# Minibinder variants against a GH114 protein

The target is a bacterial glycoside-hydrolase family GH114 TIM-barrel domain-containing protein.

Target sequence: MRRTLLIGTTLVLLAGCSAKTPDAEAAPPPTTPGGSASQAPPPVTDAGAVAPAVQPRTWVYQLTGYGDGLSAVKSSPAEAAVIDLARDGSTGYWTPAEIGALAPKTVYSYFSIGSIEKYRPEAGSVKDLELNQWGDWPDEHFVKYWDATWWDRVVRPRVDQAIASGFTGAYLDVPNAYEEIDLSLVPGETRESLGRKMAELIVKISKYAKEKKPGFRILPQNSPELREYPGYLDAVDGLGIEELFYLATDEKCEEDFCGENLDHVRALKAAWKIILAVDYADDPAHRSDACARAKAEGFAGYVGAVGLDGVRATC

Starting binder, the first template: DDEEAAFLRRMMIVLKRMYRPLNRRFRRRRRGGRDFSDDDEELERALEDLLALYRELEEELDELEEEE

Folding the sequences together gives this model.
């Protein structure tokens, strides 16, 4: 009874948000998938050459809803996948056999580096690092991500687990913590100092992971402007970007920040980085347009449900 | 039971996933200095309803776990 009512209310909320956005008439989708003519291979050196990372054409993104394990991810024709570090968001880590069964996909482990969720196993051990909530959401706090305790108890063990589970790399969420932390809680910090510290954490993750497993990949999600800090560009192998072309409200992304993000993402692509773009459009024409725009840029596009609780068709 | 608790936990994660981008959209609109519109009211209402729904699911999950 309560569950049926709650599901009905959730559907109404989503429809209500979408109804106010004027639909832009989308161009018809291309009749054939374009090649990857805009992709440039990374430079190759003679000494100790490591095979360069290849931009996938397609990807899928799933963060919950693993009741049937990874069967939907496995069945997808996508070349890359991002899934949570653990099936339950806690200690239910995937085995090397489960991750290996997804071959030949490249598979990335999602976890946050700028916030702590209440359901994560480390939450009790880092309470002293908590800062403001994510908006009014009671069960997620931004953290002092520059503190050695955050590295020692959360980030390093998560990287170790992702390597042990056999992931291709890590997909690092919440670098935007540098923009969201309430500065009154951290006297002496500025947006610049917090941004620098986030870039330093990403660099530290990359160096540590690649020492342990050469070729392990690092893909932060969002905050592409961090590319301007020292060391970031060399440390990352790619970037995930949300709402690049369409917002979760099904609105076309047309504000100044949309163009700024696209400029940064284009610069990363020009530096031979993998780009995984996810948009949350519901209108079929908007979904087709998001896929077509990602493809035209040489990115791997995906149009997911905001909840990321299942796998949709690839672009 | 275990299946019901797993469903509730999944839905709570989904609600958080819905909250994050709507909250970001609302904050950007408010920072722009525009007058409070019908669209802003709709977003604010959606955020409030997501929080209320999350709390209902949390209460149901707590009740299920106490039956152990």
């Amino acid at each position: 009874m309560r569950r049926t009512l709650l599901i009905g209310t959730t559907l109404v909320l989503l429809a209500g948000c979408s109804a106010k956005t004027p639909d832009a008439e989308a161009a018809p989708p291309p009749t054939t998938p374009g090649g990857s003519a805009s992709q440039a291979p990374p430079p190759v050196t003679d000494a100790g050459a490591v095979a360069p990372a290849v931009q996938p054409r397609t990807w899928v993104y799933q963060l919950t809803g693993y009741g049937d394990g990874l069967s939907a991810v496995k069945s997808s024709p996508a070349e890359a996948a991002v899934i949570d570090l653990a099936r339950d968001g806690s200690t239910g880590y995937w085995t090397p056999a489960e991750i290996g069964a997804l071959a030949p996909k490249t598979v990335y482990s999602y976890f946050s580096i700028g916030s702590i969720e209440k359901y994560r196993p480390e939450a009790g051990s880092v309470k002293d690092l908590e800062l403001n909530q994510w908006g009014d959401w009671p069960d997620e706090h931004f953290v002092k991500y520059w503190d050695a305790t955050w590295w020692d108890r959360v980030v390093r063990p998560r990287v170790d687990q992702a390597i042990a589970s056999g992931f291709t790399g890590a997909y690092l969420d919440v670098p935007n913590a540098y923009e969201e932390i309430d500065l009154s809680l951290v006297p002496g910090e500025t947006r610049e100092s917090l941004g620098r510290k986030m870039a330093e954490l990403i660099v530290k993750i990359s160096k540590y992971a690649k020492e342990k497993k050469p070729g392990f990949r690092i893909l932060p999600q969002n905050s592409p402007e961090l590319r301007e800090y020292p060391g970031y560009l060399d440390a990352v192998d790619g970037l995930g970007i949300e709402e690049l072309f369409y917002l979760a409200t099904d609105e076309k992304c047309e504000e100044d920040f949309c163009g700024e993000n696209l400029d940064h993402v284009r610069a990363l692509k020009a530096a031979w980085k993998i780009i995984l773009a996810v948009d949350y459009a519901d209108d079929p024409a908007h979904r087709s347009d998001a896929c077509a725009r990602a493809k035209a840029e040489g990115f791997a596009g995906y149009v997911g449900a905001v909840g990321l609780d299942g796998v949709r068709a690839t672009c | 039971d275990d299946e019901e608790a797993a469903f509730l936990r999944r839905m709570m994660i989904v609600l958080k996933r819905m909250y994050r981008p709507l909250n970001r959209r609302f904050r950007r609109r408010r920072r722009g200095g525009r007058d409070f519109s019908d669209d802003d009211e709709e977003l604010e209402r959606a955020l409030e309803d997501l929080l209320a729904l999350y709390r209902e699911l949390e209460e149901e999950l707590d009740e299920l776990e106490e039956e152990e």

All structures and binding outcomes here are computed predictions, not measurements.

## The rim and the first helix

Problem: Binder Asp49 grazes target Leu13. Does p.Asp49Glu leave the target more firmly bound?

Solution: No, predicted binding is just as firm. Glu49 finds no steady partner, suggesting the old contact matters little.

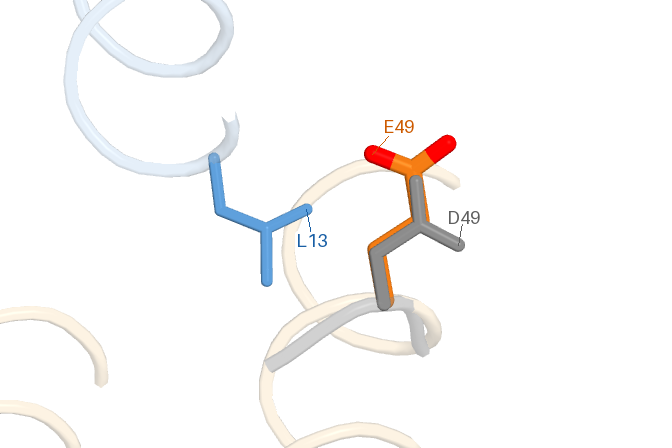
Binder p.Asp49Glu near target Leu13, with the old side chain gray, the new one orange and target residues blue. Dashes in these pictures mark polar contacts in a single prediction; some don't hold up in repeat predictions, and the text doesn't count them.

Problem: Binder Asn23 skims target Trp134 and Gly135, while Arg28 rests on target Phe257. Does p.Asn23Thr/p.Arg28Ile reduce affinity?

Solution: Yes, predicted affinity falls sharply. Thr23 hydrogen-bonds to Trp134 and Ile28 still meets Phe257, so these contacts do not explain the drop.

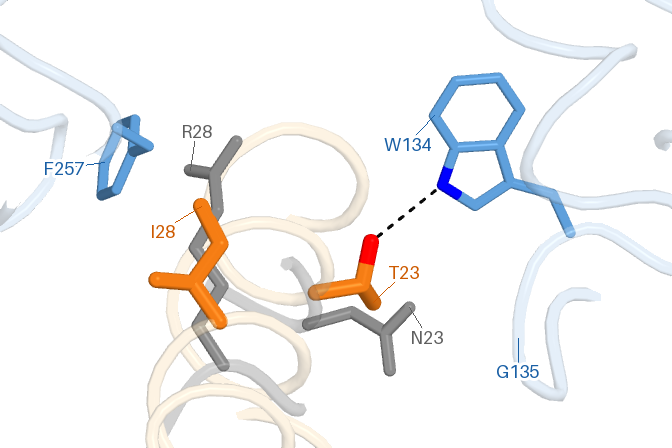
Binder p.Asn23Thr/p.Arg28Ile with target Trp134, Gly135 and Phe257.

Problem: Binder Arg25 touches target Leu247 and pairs with Glu251 and Glu255; binder Leu53 touches target Thr10. Does p.Arg25Gln/p.Leu53Glu make the binder stickier?

Solution: Yes, it is predicted to be stickier and becomes the template. Gln25 keeps Leu247 and hydrogen-bonds to Thr249 and Glu251, while Glu53 brushes target Leu6. The shorter amide may suit this loop, but neither replacement is tested alone.

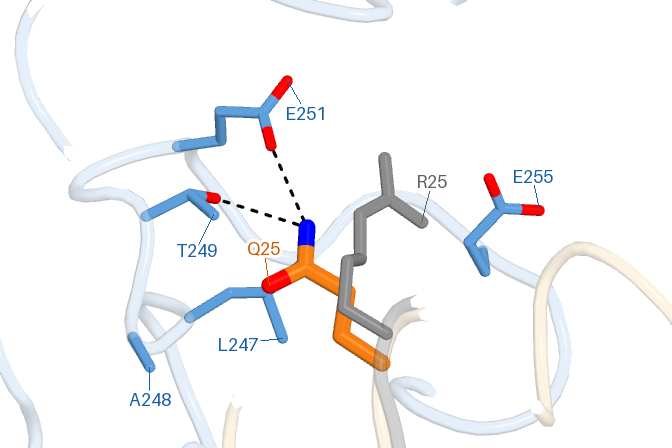
Binder p.Arg25Gln with target Leu247, Thr249, Glu251 and Glu255.

Problem: Binder Leu8 has no steady target partner. Does p.Leu8Ile firm up binding?

Solution: No, modelled binding is about the same. Ile8 also lacks a partner, which probably explains the indifference.

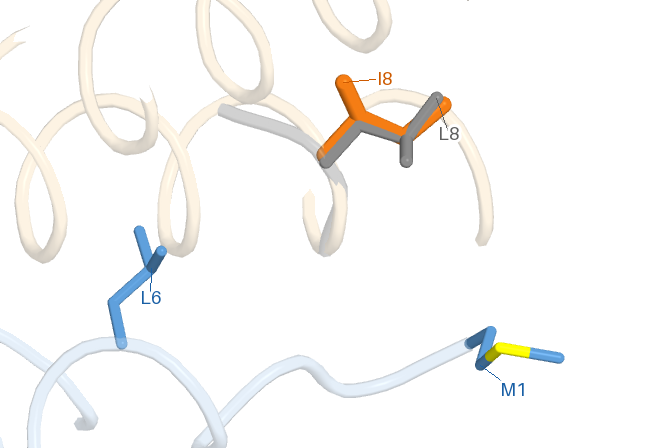
Binder p.Leu8Ile with target Met1 and Leu6.

## The middle of the binding helix

Problem: Binder Arg20 lies against target Trp134, hydrogen-bonds to Tyr110 and forms salt bridges with Glu140 and Asp173. Does p.Arg20Lys lower affinity?

Solution: Yes, predicted affinity drops steeply. Lys20 keeps Trp134 and Asp173 but loses Tyr110 and Glu140. In this template, one amino group apparently cannot replace arginine's broader network.

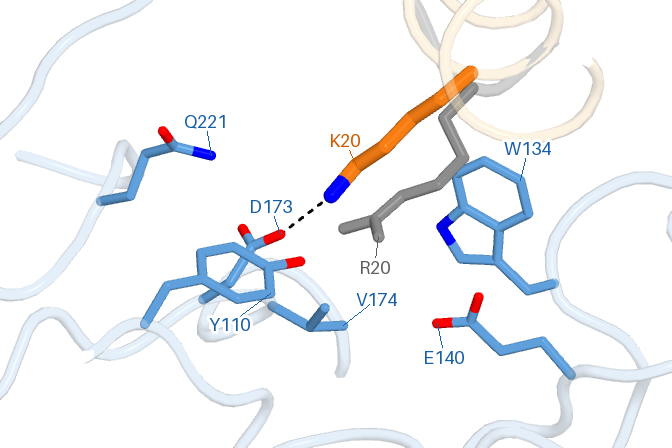
Binder p.Arg20Lys with target Tyr110, Trp134, Glu140 and Asp173.

Problem: Binder Tyr19 contacts target Trp134 and Trp137 and hydrogen-bonds to the Asp136 backbone. Is p.Tyr19Leu stickier?

Solution: No, it is predicted to be far less sticky, with no reliable binding position. Leucine lacks the ring and hydroxyl that likely suit this tryptophan loop.

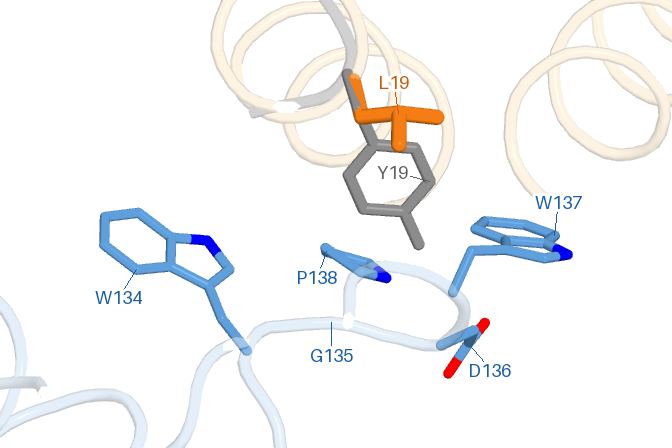
Binder p.Tyr19Leu with target Trp134, Asp136 and Trp137.

Problem: Binder Leu22 sits against target Ala248. Does p.Leu22Gly hold the target more firmly?

Solution: No, far less firmly in the prediction, and the binder's placement becomes uncertain. Glycine removes a nonpolar side chain and may also loosen the helix.

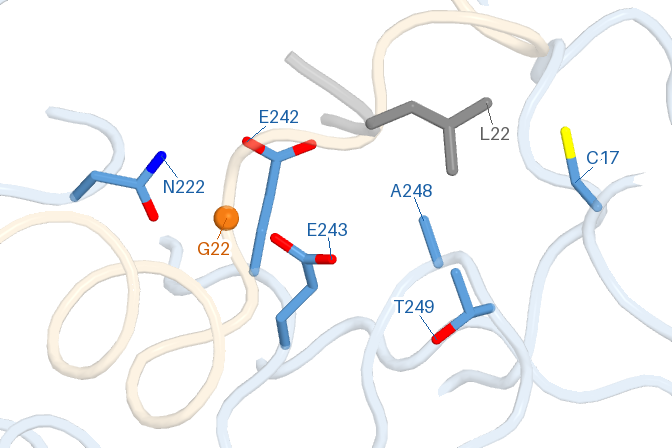
Binder p.Leu22Gly, overlaid on the template's pose, near target Ala248 and Thr249.

Problem: Binder Ile13 touches target Thr64 and Tyr119, and Arg17 meets target Leu63, Tyr110, Asp173 and Gly307. Binder Gln25 holds target Leu247, Thr249 and Glu251, with binder Asp39 near that last acid. Does p.Ile13His/p.Arg17Tyr/p.Gln25Glu/p.Asp39Ser reduce affinity?

Solution: No, predicted affinity seems steady. His13 keeps both partners, Tyr17 keeps Leu63 and Gly307, Glu25 loses its hydrogen bonds, and Ser39 removes a like-charge pairing. Gains and losses may cancel.

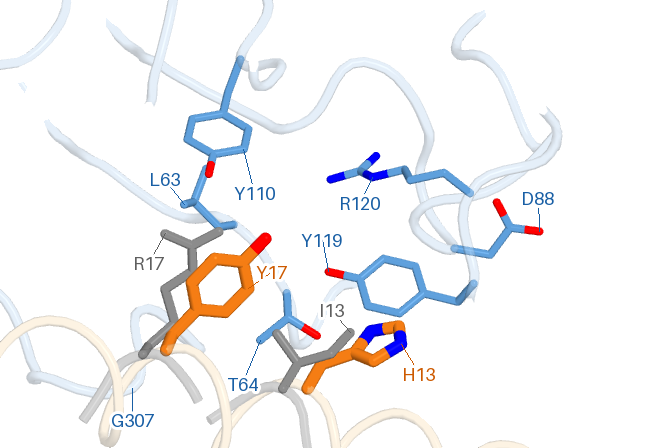
Binder p.Ile13His/p.Arg17Tyr with target Leu63, Thr64, Tyr119 and Gly307.

Problem: Binder Lys16 pairs with target Glu117 and Glu140 and touches Tyr119 and Trp137. Binder Gln25 and Arg29 both reach target Glu251, and binder Glu53 grazes target Leu6. Does p.Lys16Leu/p.Gln25Asp/p.Arg29Lys/p.Glu53Trp add stickiness?

Solution: No, it is predicted to be about equally sticky. Leu16 keeps the aromatic contacts, Asp25 bonds to the target Ala248 backbone but nears Glu243, Lys29 retains Glu251, and Trp53 finds no partner. Binder Arg17 picks up Glu117, perhaps offsetting the lost salt bridges.

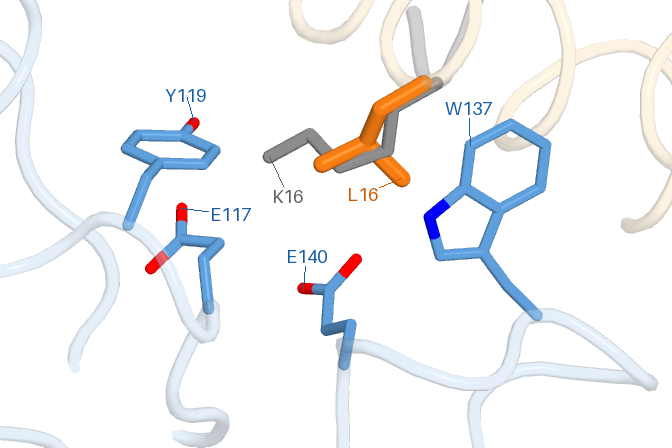
Binder p.Lys16Leu with target Glu117, Tyr119, Trp137 and Glu140.

Problem: The template's Lys16 still sits among those target acids and rings. Does p.Lys16Gln alone tighten binding?

Solution: Yes, predicted binding is firmer, and this variant becomes the template. Gln16 rests on Trp137 and hydrogen-bonds to it and Glu140. A well-placed amide seems to suit this site better than a charge.

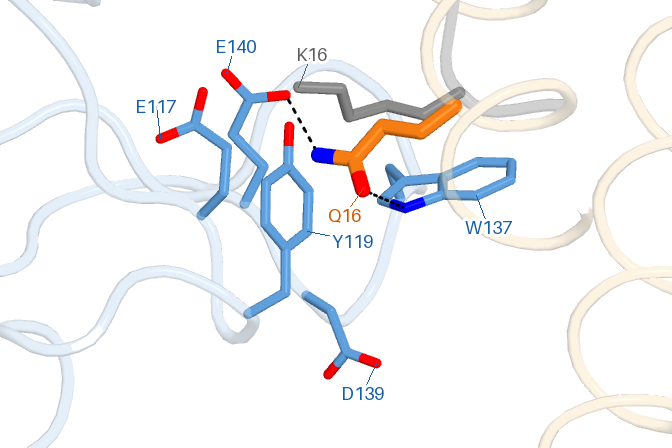
Binder p.Lys16Gln with target Glu117, Tyr119, Trp137 and Glu140.

## The second helix and neighboring target loops

Problem: Binder Ala46 lightly touches target Leu14 and Cys17. Does p.Ala46Met weaken affinity?

Solution: No, computed affinity holds steady. Met46 settles against Cys17 while binder Leu50 loses target Thr10, possibly an even trade.

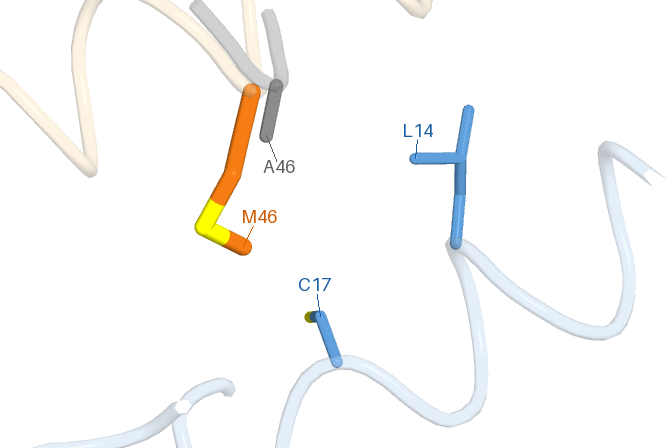
Binder p.Ala46Met with target Leu14 and Cys17.

Problem: Binder Arg10 skims target Thr64, Val14 touches target Asp309, Arg17 meets target Leu63, Tyr110 and Gly307, and Glu42 skims target Gly16 and Cys17. Is p.Arg10Gln/p.Val14Thr/p.Arg17Asn/p.Glu42Ser stickier?

Solution: Yes, it is predicted to be stickier and becomes the template. Thr14 adds Gly307, and Asn17 gives up Tyr110 but hydrogen-bonds to the Gly307 backbone. Gln10 makes only glancing contacts, and Ser42 none that persist. Compact polar groups may fit this loop, though no single replacement can be credited.

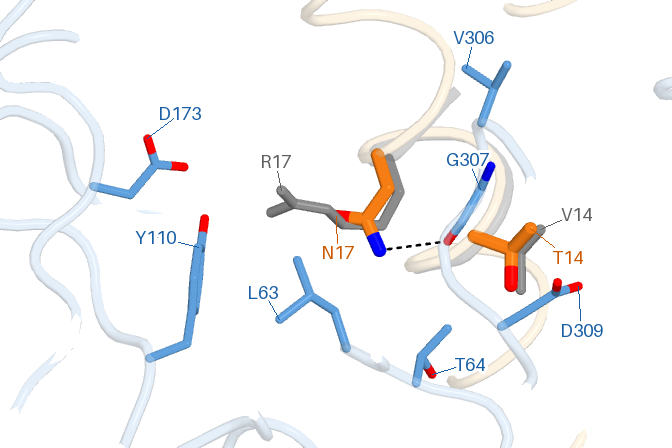
Binder p.Val14Thr/p.Arg17Asn with target Leu63, Tyr110, Gly307 and Asp309.

Problem: Binder Gln16 bonds to target Trp137 and Glu140, and binder Arg31 pairs with target Glu180. Does p.Gln16Thr/p.Arg31Met give a firmer hold?

Solution: No, the modelled hold is similar. Thr16 keeps only Trp137, and Met31 loses the salt bridge. Binder Arg20 regains its bond to target Tyr110, which may compensate.

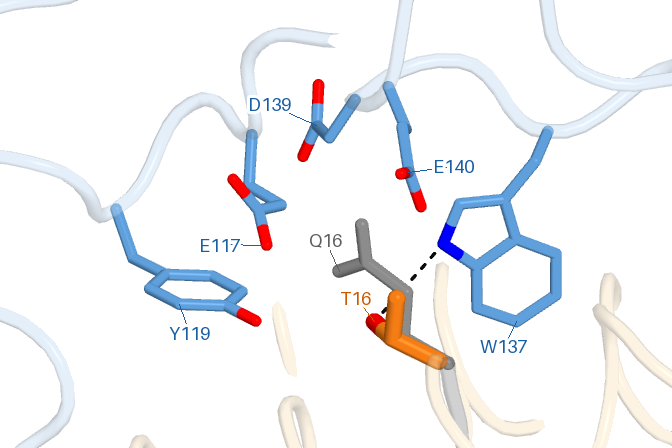
Binder p.Gln16Thr with target Trp137 and Glu140.

Problem: Binder Pro21 rests on target Ala248, while binder Ala52 has no steady partner. Does p.Pro21Arg/p.Ala52Glu cost affinity?

Solution: No, predicted affinity seems unchanged. Arg21 pairs with target Glu242, hydrogen-bonds to Tyr280 and touches Val306; Glu52 stays free. Binder Asn17 loses its Gly307 bond, perhaps cancelling the gain.

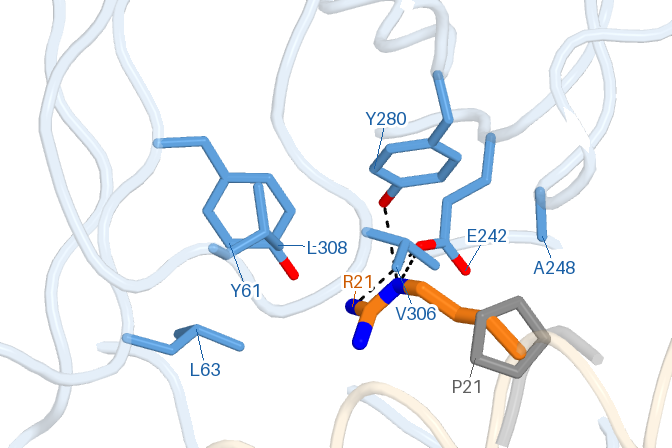
Binder p.Pro21Arg with target Glu242, Ala248, Tyr280 and Val306.

## The acids beside the target's tryptophans

Problem: Binder Gln16 bonds to target Trp137 and Glu140, and Arg20 engages target Glu117, Trp134 and Glu140. Binder Leu50 grazes Trp137, and binder Glu4 lacks a partner. Does p.Glu4Ile/p.Gln16Ala/p.Arg20Leu/p.Leu50Met make the binder stickier?

Solution: No, it is predicted to be much less sticky, and no dependable complex emerges. Removing both polar partners of Glu140 is a plausible cause, but four simultaneous replacements leave that unproven.

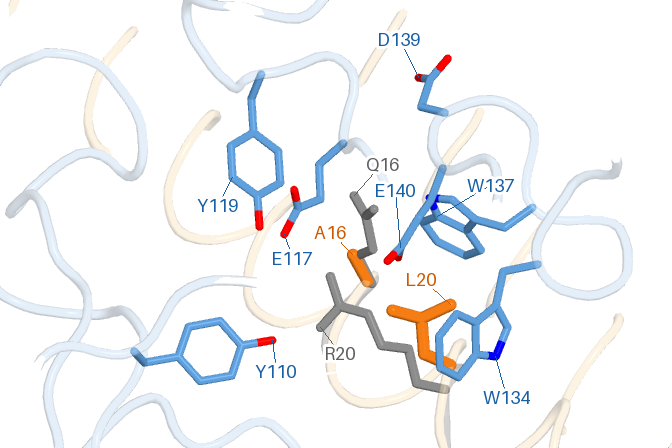
Binder p.Gln16Ala/p.Arg20Leu, overlaid on the template's pose, with target Glu117, Trp134, Trp137 and Glu140.

Problem: In the current template, binder Arg20 pairs with target Glu117 and Glu140 and leans on Trp134. Does p.Arg20Lys bind more firmly here?

Solution: No, just as firmly in the prediction. Lys20 pairs with target Glu140 and Asp173, and its backbone hydrogen-bonds to Trp134. Keeping Glu140, now that binder positions 16 and 17 are uncharged, may explain why lysine is tolerated this time.

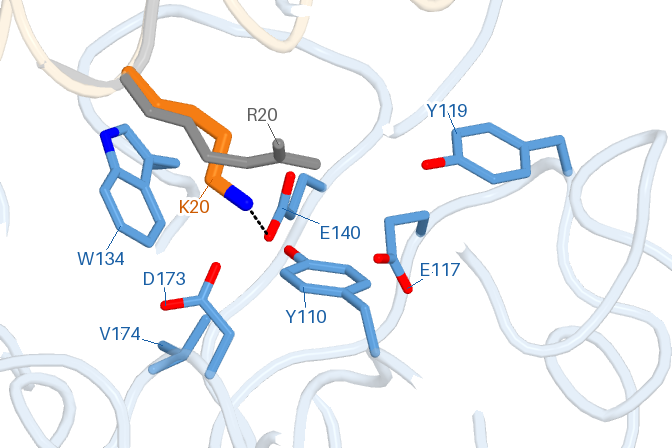
Binder p.Arg20Lys with target Glu117, Trp134, Glu140 and Asp173.

Problem: Binder Arg20 has those same partners, and binder Ser42 has none. Does p.Arg20Lys/p.Ser42Arg reduce affinity?

Solution: No, predicted affinity stays level. Lys20 again holds target Trp134 and Glu140. Arg42 reaches target Gly16 and Cys17, but contacts lost elsewhere may offset that.

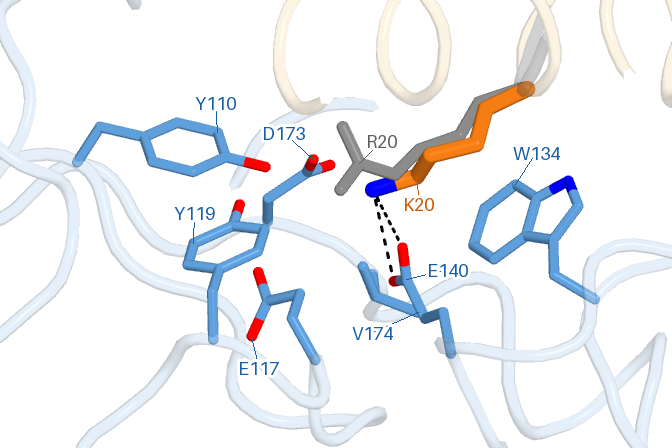
Binder p.Arg20Lys with target Glu117, Trp134 and Glu140.

## What the target favors

The best design carries p.Arg10Gln/p.Val14Thr/p.Lys16Gln/p.Arg17Asn/p.Arg25Gln/p.Glu42Ser/p.Leu53Glu. It is predicted to bind far better than the start, with a confidently modelled interface.

Final binder: DDEEAAFLRQMMITLQNMYRPLNRQFRRRRRGGRDFSDDDESLERALEDLLAEYRELEEELDELEEEE

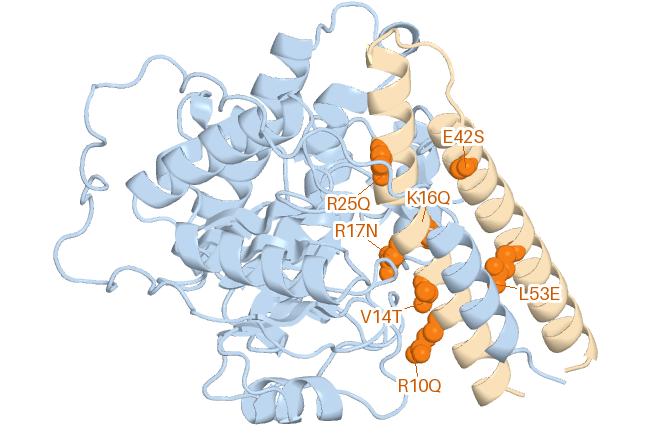
The whole final complex, with the target pale blue, the binder pale orange and changed side chains as orange spheres.

The predictions favor a first binder helix with aromatic Tyr19 against target Trp134 and Trp137, nonpolar Leu22 against target Ala248, and a positive charge at position 20 that reaches target Glu140. Arginine is safer there, since lysine's tolerance depends on the template. The second helix adds Leu51 and Tyr54 against target Trp137.

Around this core, the predictions favor uncharged polar side chains. Binder Gln16 has the clearest support, while Thr14, Asn17 and Gln25 improve the prediction only in combination with other replacements.

The predictions argue against leucine at binder position 19, glycine at 22, the pairing of Thr23 with Ile28, and probably making both 16 and 20 nonpolar. Added bulk at peripheral positions 42, 46 and 53 brings no predicted gain in these variants.